Student: The site on this bacterial glyoxalase-like domain protein has a tyrosine that stands out as its only helical residue, among strands and loops. Here is the target: MTDGPTFRSNREVAIHVPDLERAEAFYVGVLACRVVSRSPDQLDLDTGQLRLYVNRDPGAPLGYIPSFDVADYAAARAHLERAGCETVPVEGHPGLVYFRDPYGFVFDIVERK

And here is the starting 63-residue minibinder: EEERIFREVEERYGGDFGRYLRSESGRAYARRYAEEREATFVSEEALLDHVERYLSRYHAAAR

Backbone model:
């Protein structure tokens, strides 16, 4: 009998920046990451081994936000909350939150079937 | 609108958002998604993959 949900790291990382133009100048112009998509609110970049989602957000930076695949979002969220993880709202996705680990580092979970 | 799509994907595509998005109606939805957000994509496949992730996340958040 499984004792709880499984968390498997994936290749998706998010950051939040106040200005996509400056972020593009650095990640595309200096680091030569390839643009997969572009909108007023997000750059989606292929960095080679990682997919980097650059989200426009005037709030305080949250660091590099790694992601873990889970089979069932609600079950995984409940498990993390019981473990004492603090939640951080995800802009534009009502009902989804990021989590803080015991050291305050922010991470995400993504339901993947 | 997404609720209608979720029902169609379940009923006609066995819950597979990727199959739905590669249908005629799914491609039309994806193009509207991009237009409404003023988003450009390197390819149609990149657009469809992006919208698939969007729908999957939205579905997981909806009870």
């Amino acid at each position: 009998m499984t004792d709880g949900p499984t968390f498997r790291s994936n290749r998706e990382v998010a950051i939040h920046v106040p200005d996509l133009e400056r972020a593009e100048a650095f990640y595309v112009g200096v680091l030569a990451c390839r643009v997969v998509s572009r909108s007023p609110d997000q750059l989606d970049l292929d960095t080679g081994q990682l997919r980097l989602y650059v989200n426009r957000d005037p709030g305080a930076p949250l660091g590099y936000i790694p992601s873990f695949d889970v089979a069932d979002y609600a079950a995984a969220r409940a498990h993390l909350e019981r473990a004492g993880c603090e939640t951080v709202p995800v802009e534009g996705h009502p009902g989804l939150v990021y989590f803080r680990d015991p050291y305050g580092f922010v991470f995400d979970i993504v339901e993947r079937k | 609108e997404e609720e209608r799509i979720f029902r169609e994907v379940e009923e006609r595509y066995g819950g597979d958002f990727g199959r739905y998005l590669r249908s005629e109606s799914g491609r039309a939805y994806a193009r509207r998604y991009a237009e409404e957000r003023e988003a450009t994509f390197v390819s149609e496949e990149a657009l469809l993959d992006h919208v698939e992730r969007y729908l999957s996340r939205y579905h997981a958040a909806a009870r």

How do they meet?

Tutor: The binder's fourth helix reaches that tyrosine, the target's Y73, along with its Y53, L96, D108 and E111. A binder loop makes backbone hydrogen bonds to the target's V36 and R38. All structures and outcomes here come from prediction, not measurement, and real binding may differ.

Student: Does T40W/V42E hurt the binder's binding?

Tutor: No, it is predicted to help. Both loop positions keep their backbone hydrogen bonds. The binder's W40 adds packing on the target's V35 and S37, while its E42 still rests on the target's V36 and gains a salt bridge to R34. Either mutation could be responsible, and both are carried forward.

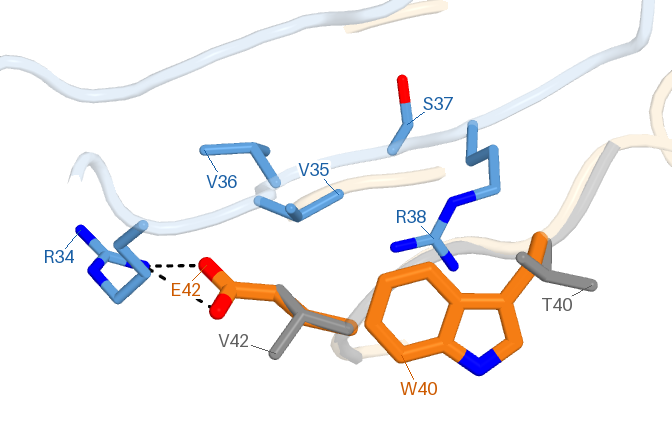
T40W/V42E beside the target's R34 to R38, with old side chains in gray, new ones in orange and target residues in blue. In every panel, a dashed line is a polar contact in that particular model; some don't hold up in repeat predictions, and the text doesn't count them.

Student: In which direction does S25T/R37A/A60Y push binding?

Tutor: Nowhere; predicted binding stays about level. The binder's Y60 lies against the target's Y73 and E111, as alanine did, and adds a hydrogen bond to E111. In the binder's third helix, position 25 has no lasting contact and position 37 only grazes the target. These mutations are not kept.

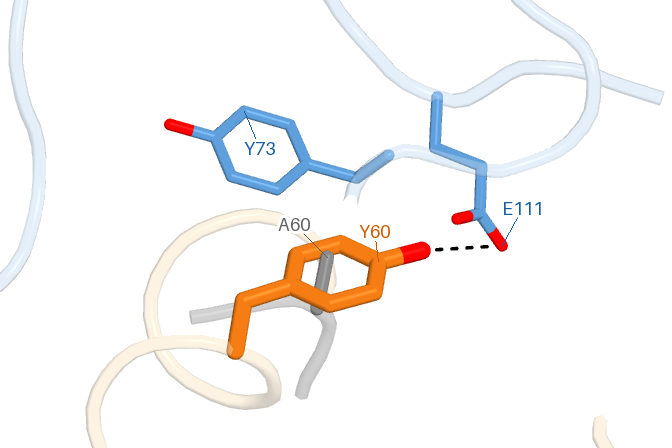
A60Y with the target's Y73 and E111.

Student: True or false: S25T/A60Y makes the binder weaker.

Tutor: False; its predicted binding barely shifts from the best design so far. Y60 again meets the target's Y73 and E111, now without the hydrogen bond. Leaving out R37A changes little, so the binder's R37 seems dispensable here.

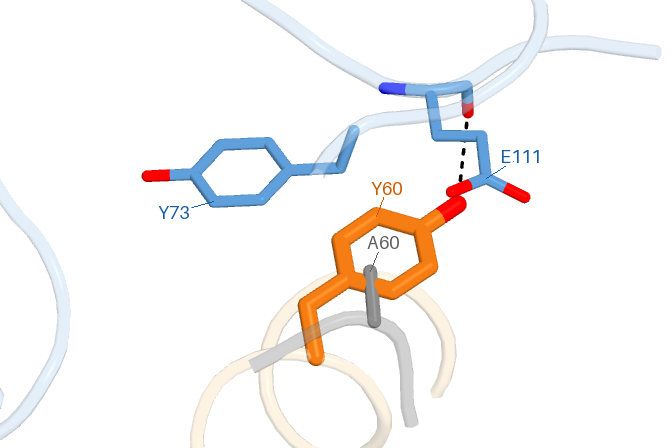
A60Y next to the target's Y73 and E111.

Student: What is the expected outcome of W40E/L55A/R63A?

Tutor: Binding is likely much impaired, and no reliable complex emerges. The mutant gives up the tryptophan ring on the target's V35 and S37, and the salt bridge from the binder's terminal R63 to the target's E111. The binder's L55 has no regular target contact, though it might support the fold.

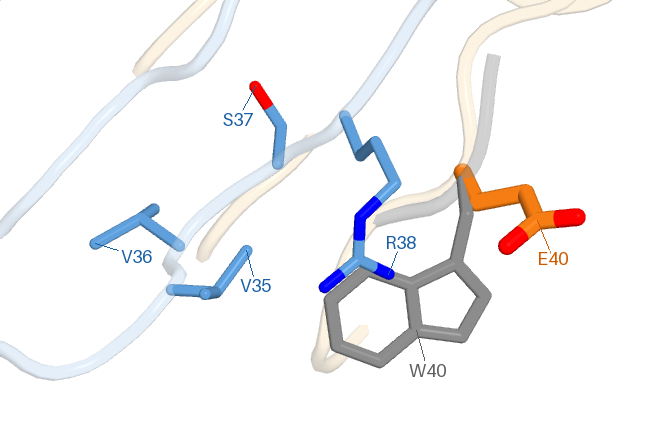
W40E with the target's V35, V36, S37 and R38.

Student: Does R37Y/E42R bind less or more avidly than the best design so far?

Tutor: Far less avidly, by prediction, with no dependable placement on the target. Arginine at the binder's position 42 replaces a salt-bridge partner of the target's R34 with a like charge. Repulsion is plausible, though the tyrosine at 37 may contribute.

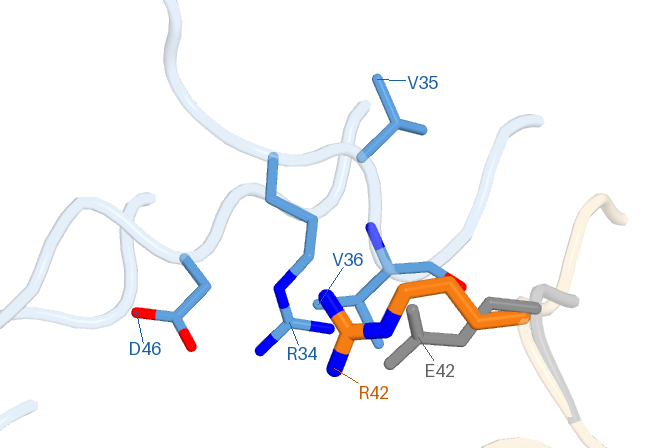
E42R, laid onto the earlier design's pose, with the target's R34, V35, V36 and D46.

Student: Is W40D/H50N harmful or helpful?

Tutor: Harmful, the predictions suggest. D40 keeps the backbone bond to the target's R38 but loses the packing on V35 and S37, which is the likelier cause. The binder's position 50 only skims the target before and after. Its R53 gains a salt bridge to the target's D44 and a hydrogen bond to Y53, but also nears the positive R51.

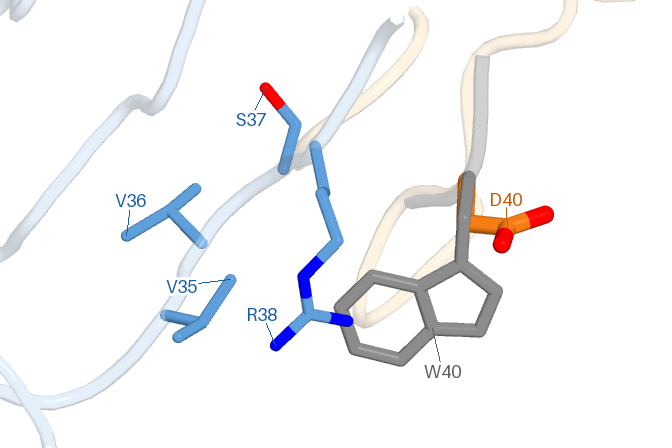
W40D with the target's V35 to R38.

Student: Does A39I/W40E hurt binding?

Tutor: Yes, it is expected to. The binder's I39 gains packing on the target's S39, and its E40 keeps the backbone bond and adds a salt bridge to the target's R38. Those gains apparently cannot replace a broad ring lying on V35 and S37.

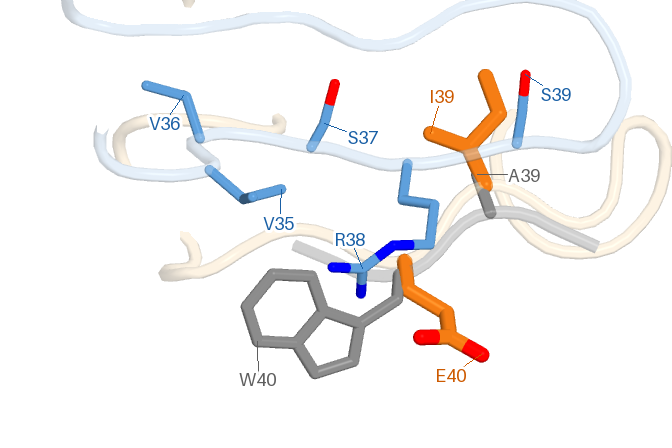
A39I/W40E with the target's V35 to S39.

Student: Which way does E38Y/R53Y/R63E move binding?

Tutor: Sharply downward in the prediction, which finds no convincing complex. The binder's R53 loses the charge that pairs with the target's E12, and position 63 now carries the same charge as its former partner, the target's E111. The binder's E38, which rests on the target's P40, changes too, so the cause is uncertain.

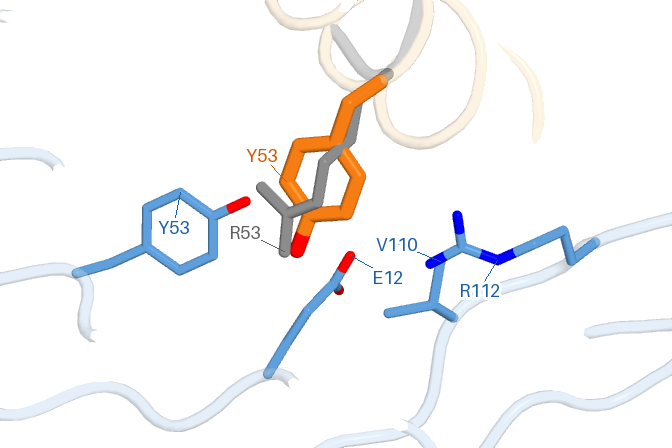
The binder's R53Y with the target's E12, Y53, V110 and R112.

Student: True or false: A39L/W40Y/E42Q weakens the binder.

Tutor: True, it is predicted to be much weaker, and its position on the target is unresolved. Glutamine cannot form a salt bridge with the target's R34, tyrosine offers V35 and S37 a smaller ring, and leucine adds bulk beside them. Even modest substitutions can evidently add up in this loop.

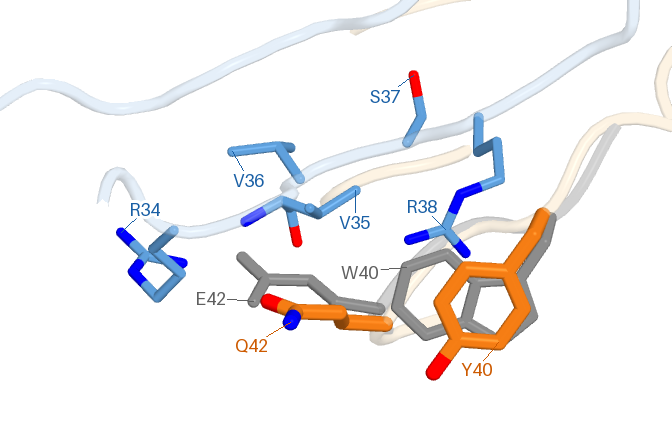
W40Y/E42Q, laid onto the earlier design's pose, with the target's R34 to R38.

Student: How should W40D/R53H/R63K compare with the best design so far?

Tutor: It is likely far worse, with no trustworthy binding arrangement. The ring on the target's V35 and S37 is gone, and a short, mostly neutral histidine is a poor substitute for arginine opposite the target's E12. Lysine preserves the charge at 63, but its effect cannot be separated out.

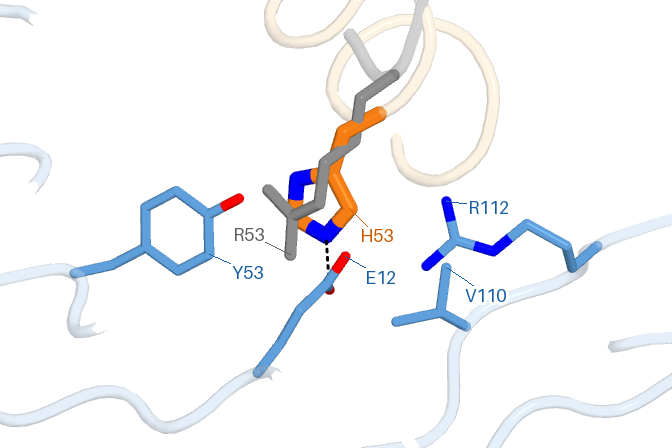
The binder's R53H with the target's E12, Y53, V110 and R112.

Student: Would S25T/Y58A/A60Y bind less or more avidly?

Tutor: Much more avidly, as modelled, and it becomes the best design so far. The binder's Y60 now packs on the target's L96 as well as Y73 and E111, and hydrogen bonds to the E111 backbone. The binder's R53 moves away from the target's E12 and R112, forming a salt bridge to D44 and a hydrogen bond to Y53, close to R51.

S25T/A60Y alone changes little, so Y58A makes the difference in this background. Yet neither residue at 58 holds a contact with the target. Perhaps removing the bulky ring lets the fourth helix settle differently.

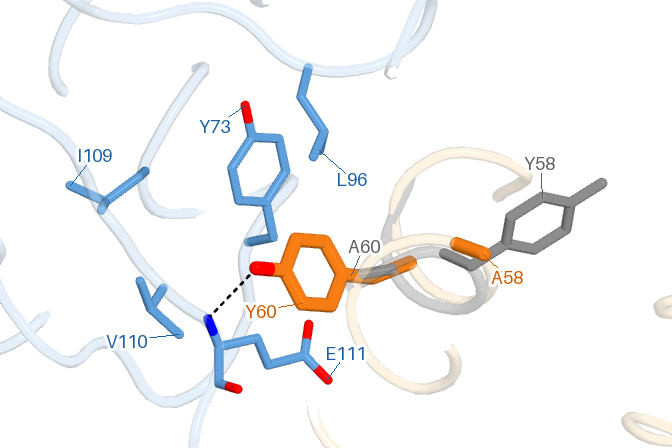
Y58A/A60Y with the target's Y73, L96, I109, V110 and E111.

Student: Is E38R/Y54L helpful or harmful?

Tutor: Harmful, according to the model. The binder's position 38 still rests on the target's P40, and 54 stays off the interface. However, the binder's Y60 loses the target's L96, and its A61 loses G95. An indirect shift of the helix could explain that, though either mutation might cause it.

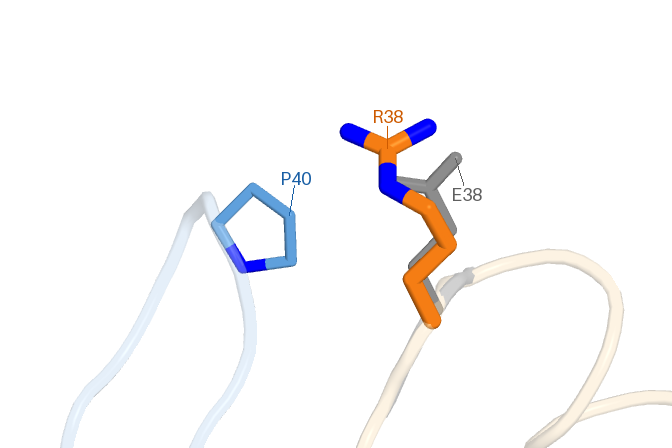
The binder's E38R with the target's P40.

Student: Does A39Y/W40T/F41S hurt binding?

Tutor: Yes, predicted binding falls. The binder's Y39 gains packing and a hydrogen bond with the target's S37, which its S41 also still touches. But T40 retains only the backbone bond to the target's R38. An aromatic ring at 39 apparently does not compensate for losing those at 40 and 41.

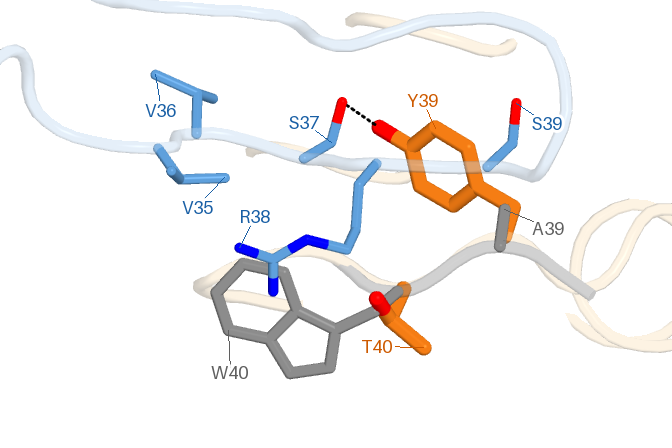
A39Y/W40T with the target's V35 to S39.

Student: In which direction does E38V/Y60K/R63N push binding?

Tutor: Steeply downward, the model indicates. The binder's V38 keeps contact with the target's P40. K60 still touches the target's Y73 and forms a salt bridge to E111, but loses L96 and the backbone hydrogen bond. N63 drops its own bridge to E111. Moving that charge pair to 60 seems a poor exchange.

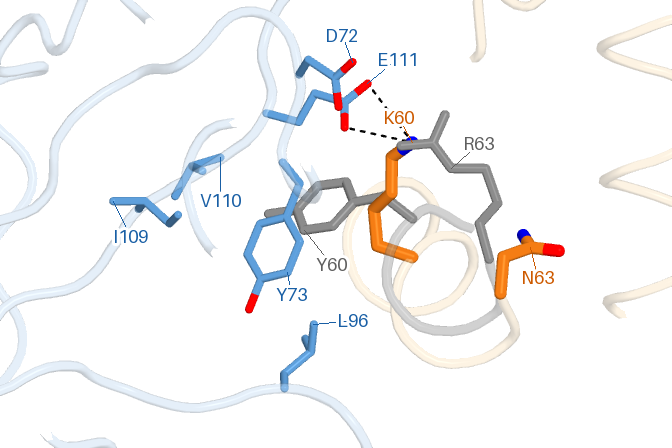
Y60K/R63N with the target's D72, Y73, L96 and I109 to E111.

Student: True or false: W40Y/S56A/R63A makes a weaker binder.

Tutor: True, it is computed to be far weaker. The binder's Y40 keeps the backbone bond and packs on the target's V35 and R38, but leaves S37. Meanwhile, the target's E111 loses its salt bridge to position 63 and a faint contact with 56. Both ends of the interface change, so neither can take all the blame.

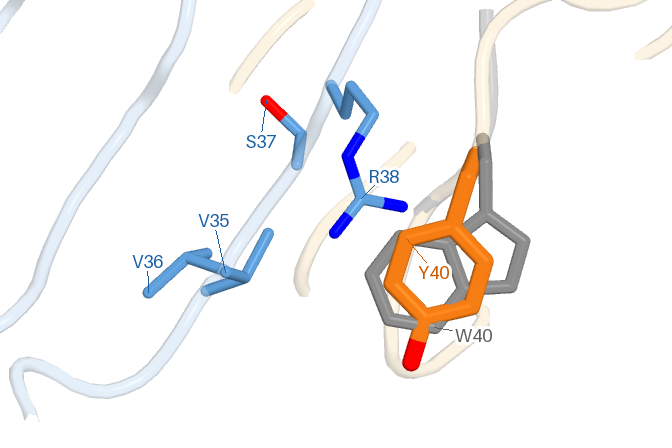
W40Y with the target's V35 to R38.

Student: What should I expect from E38P/E42K?

Tutor: Binding is likely severely impaired, and no clear complex is found. Lysine, like arginine earlier, puts a positive charge opposite the target's R34. Proline at the binder's position 38 could also distort the loop.

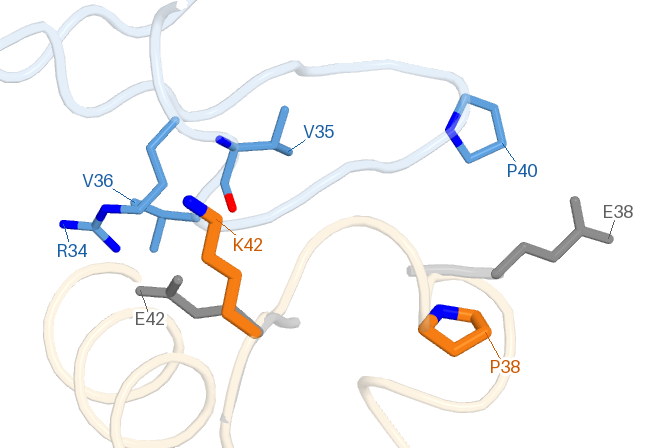
E38P/E42K, laid onto the earlier design's pose, with the target's R34, V35, V36 and P40.

Student: Is F41L/R53A/Y54W a less or more avid binder?

Tutor: It is predicted to be far less avid, with no credible docked position. Alanine at the binder's 53 can make neither the salt bridge to the target's D44 nor the hydrogen bond to its Y53. Leucine also replaces the ring on the target's S37, and a larger residue at 54 might disturb the binder's own packing.

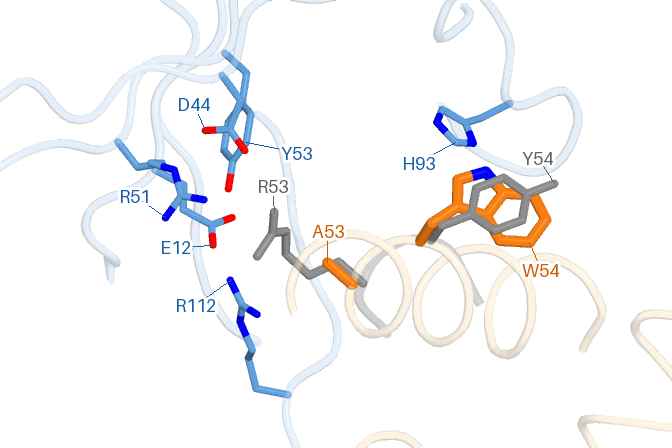
R53A/Y54W with the target's E12, D44, R51, Y53, H93 and R112.

Student: Is R37K/Y60R harmful or helpful?

Tutor: Harmful, going by the prediction. The binder's K37 is as peripheral as the arginine it replaces. R60 keeps the target's Y73 but loses L96 and E111, and the binder's R63 loses its bridge to E111 too. Position 60 is therefore the likelier culprit.

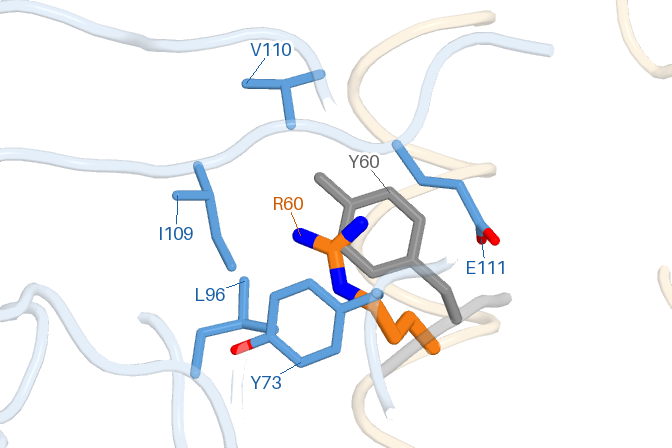
Y60R with the target's Y73, L96, I109, V110 and E111.

Student: Which design is best overall?

Tutor: The one carrying S25T/T40W/V42E/Y58A/A60Y, which has a confidently modelled interface and is predicted to bind far better than the start: EEERIFREVEERYGGDFGRYLRSETGRAYARRYAEEREAWFESEEALLDHVERYLSRAHYAAR

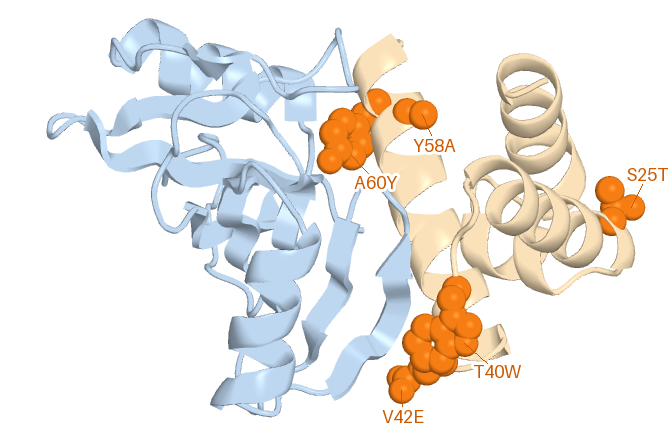
The whole final complex, with the target in pale blue, the binder in pale orange and side chains that differ from the start as orange spheres.

Student: So what does this target want from a binder?

Tutor: The predictions favor a loop bonded to the backbone of the target's V36 and R38, with tryptophan at binder position 40 covering V35 and S37, phenylalanine retained at 41, and glutamate at 42 facing R34. On the fourth helix, they favor arginine at 53 for the target's D44 and Y53, and tyrosine at 60 against Y73, L96 and E111, together with a small alanine at 58. A terminal arginine at 63 pairs with the target's E111.

They disfavor small or acidic residues at 40, positive charges at 42 or 60, and replacing the arginines at 53 or 63. Those mutations all come in combinations, so each individual preference remains an inference.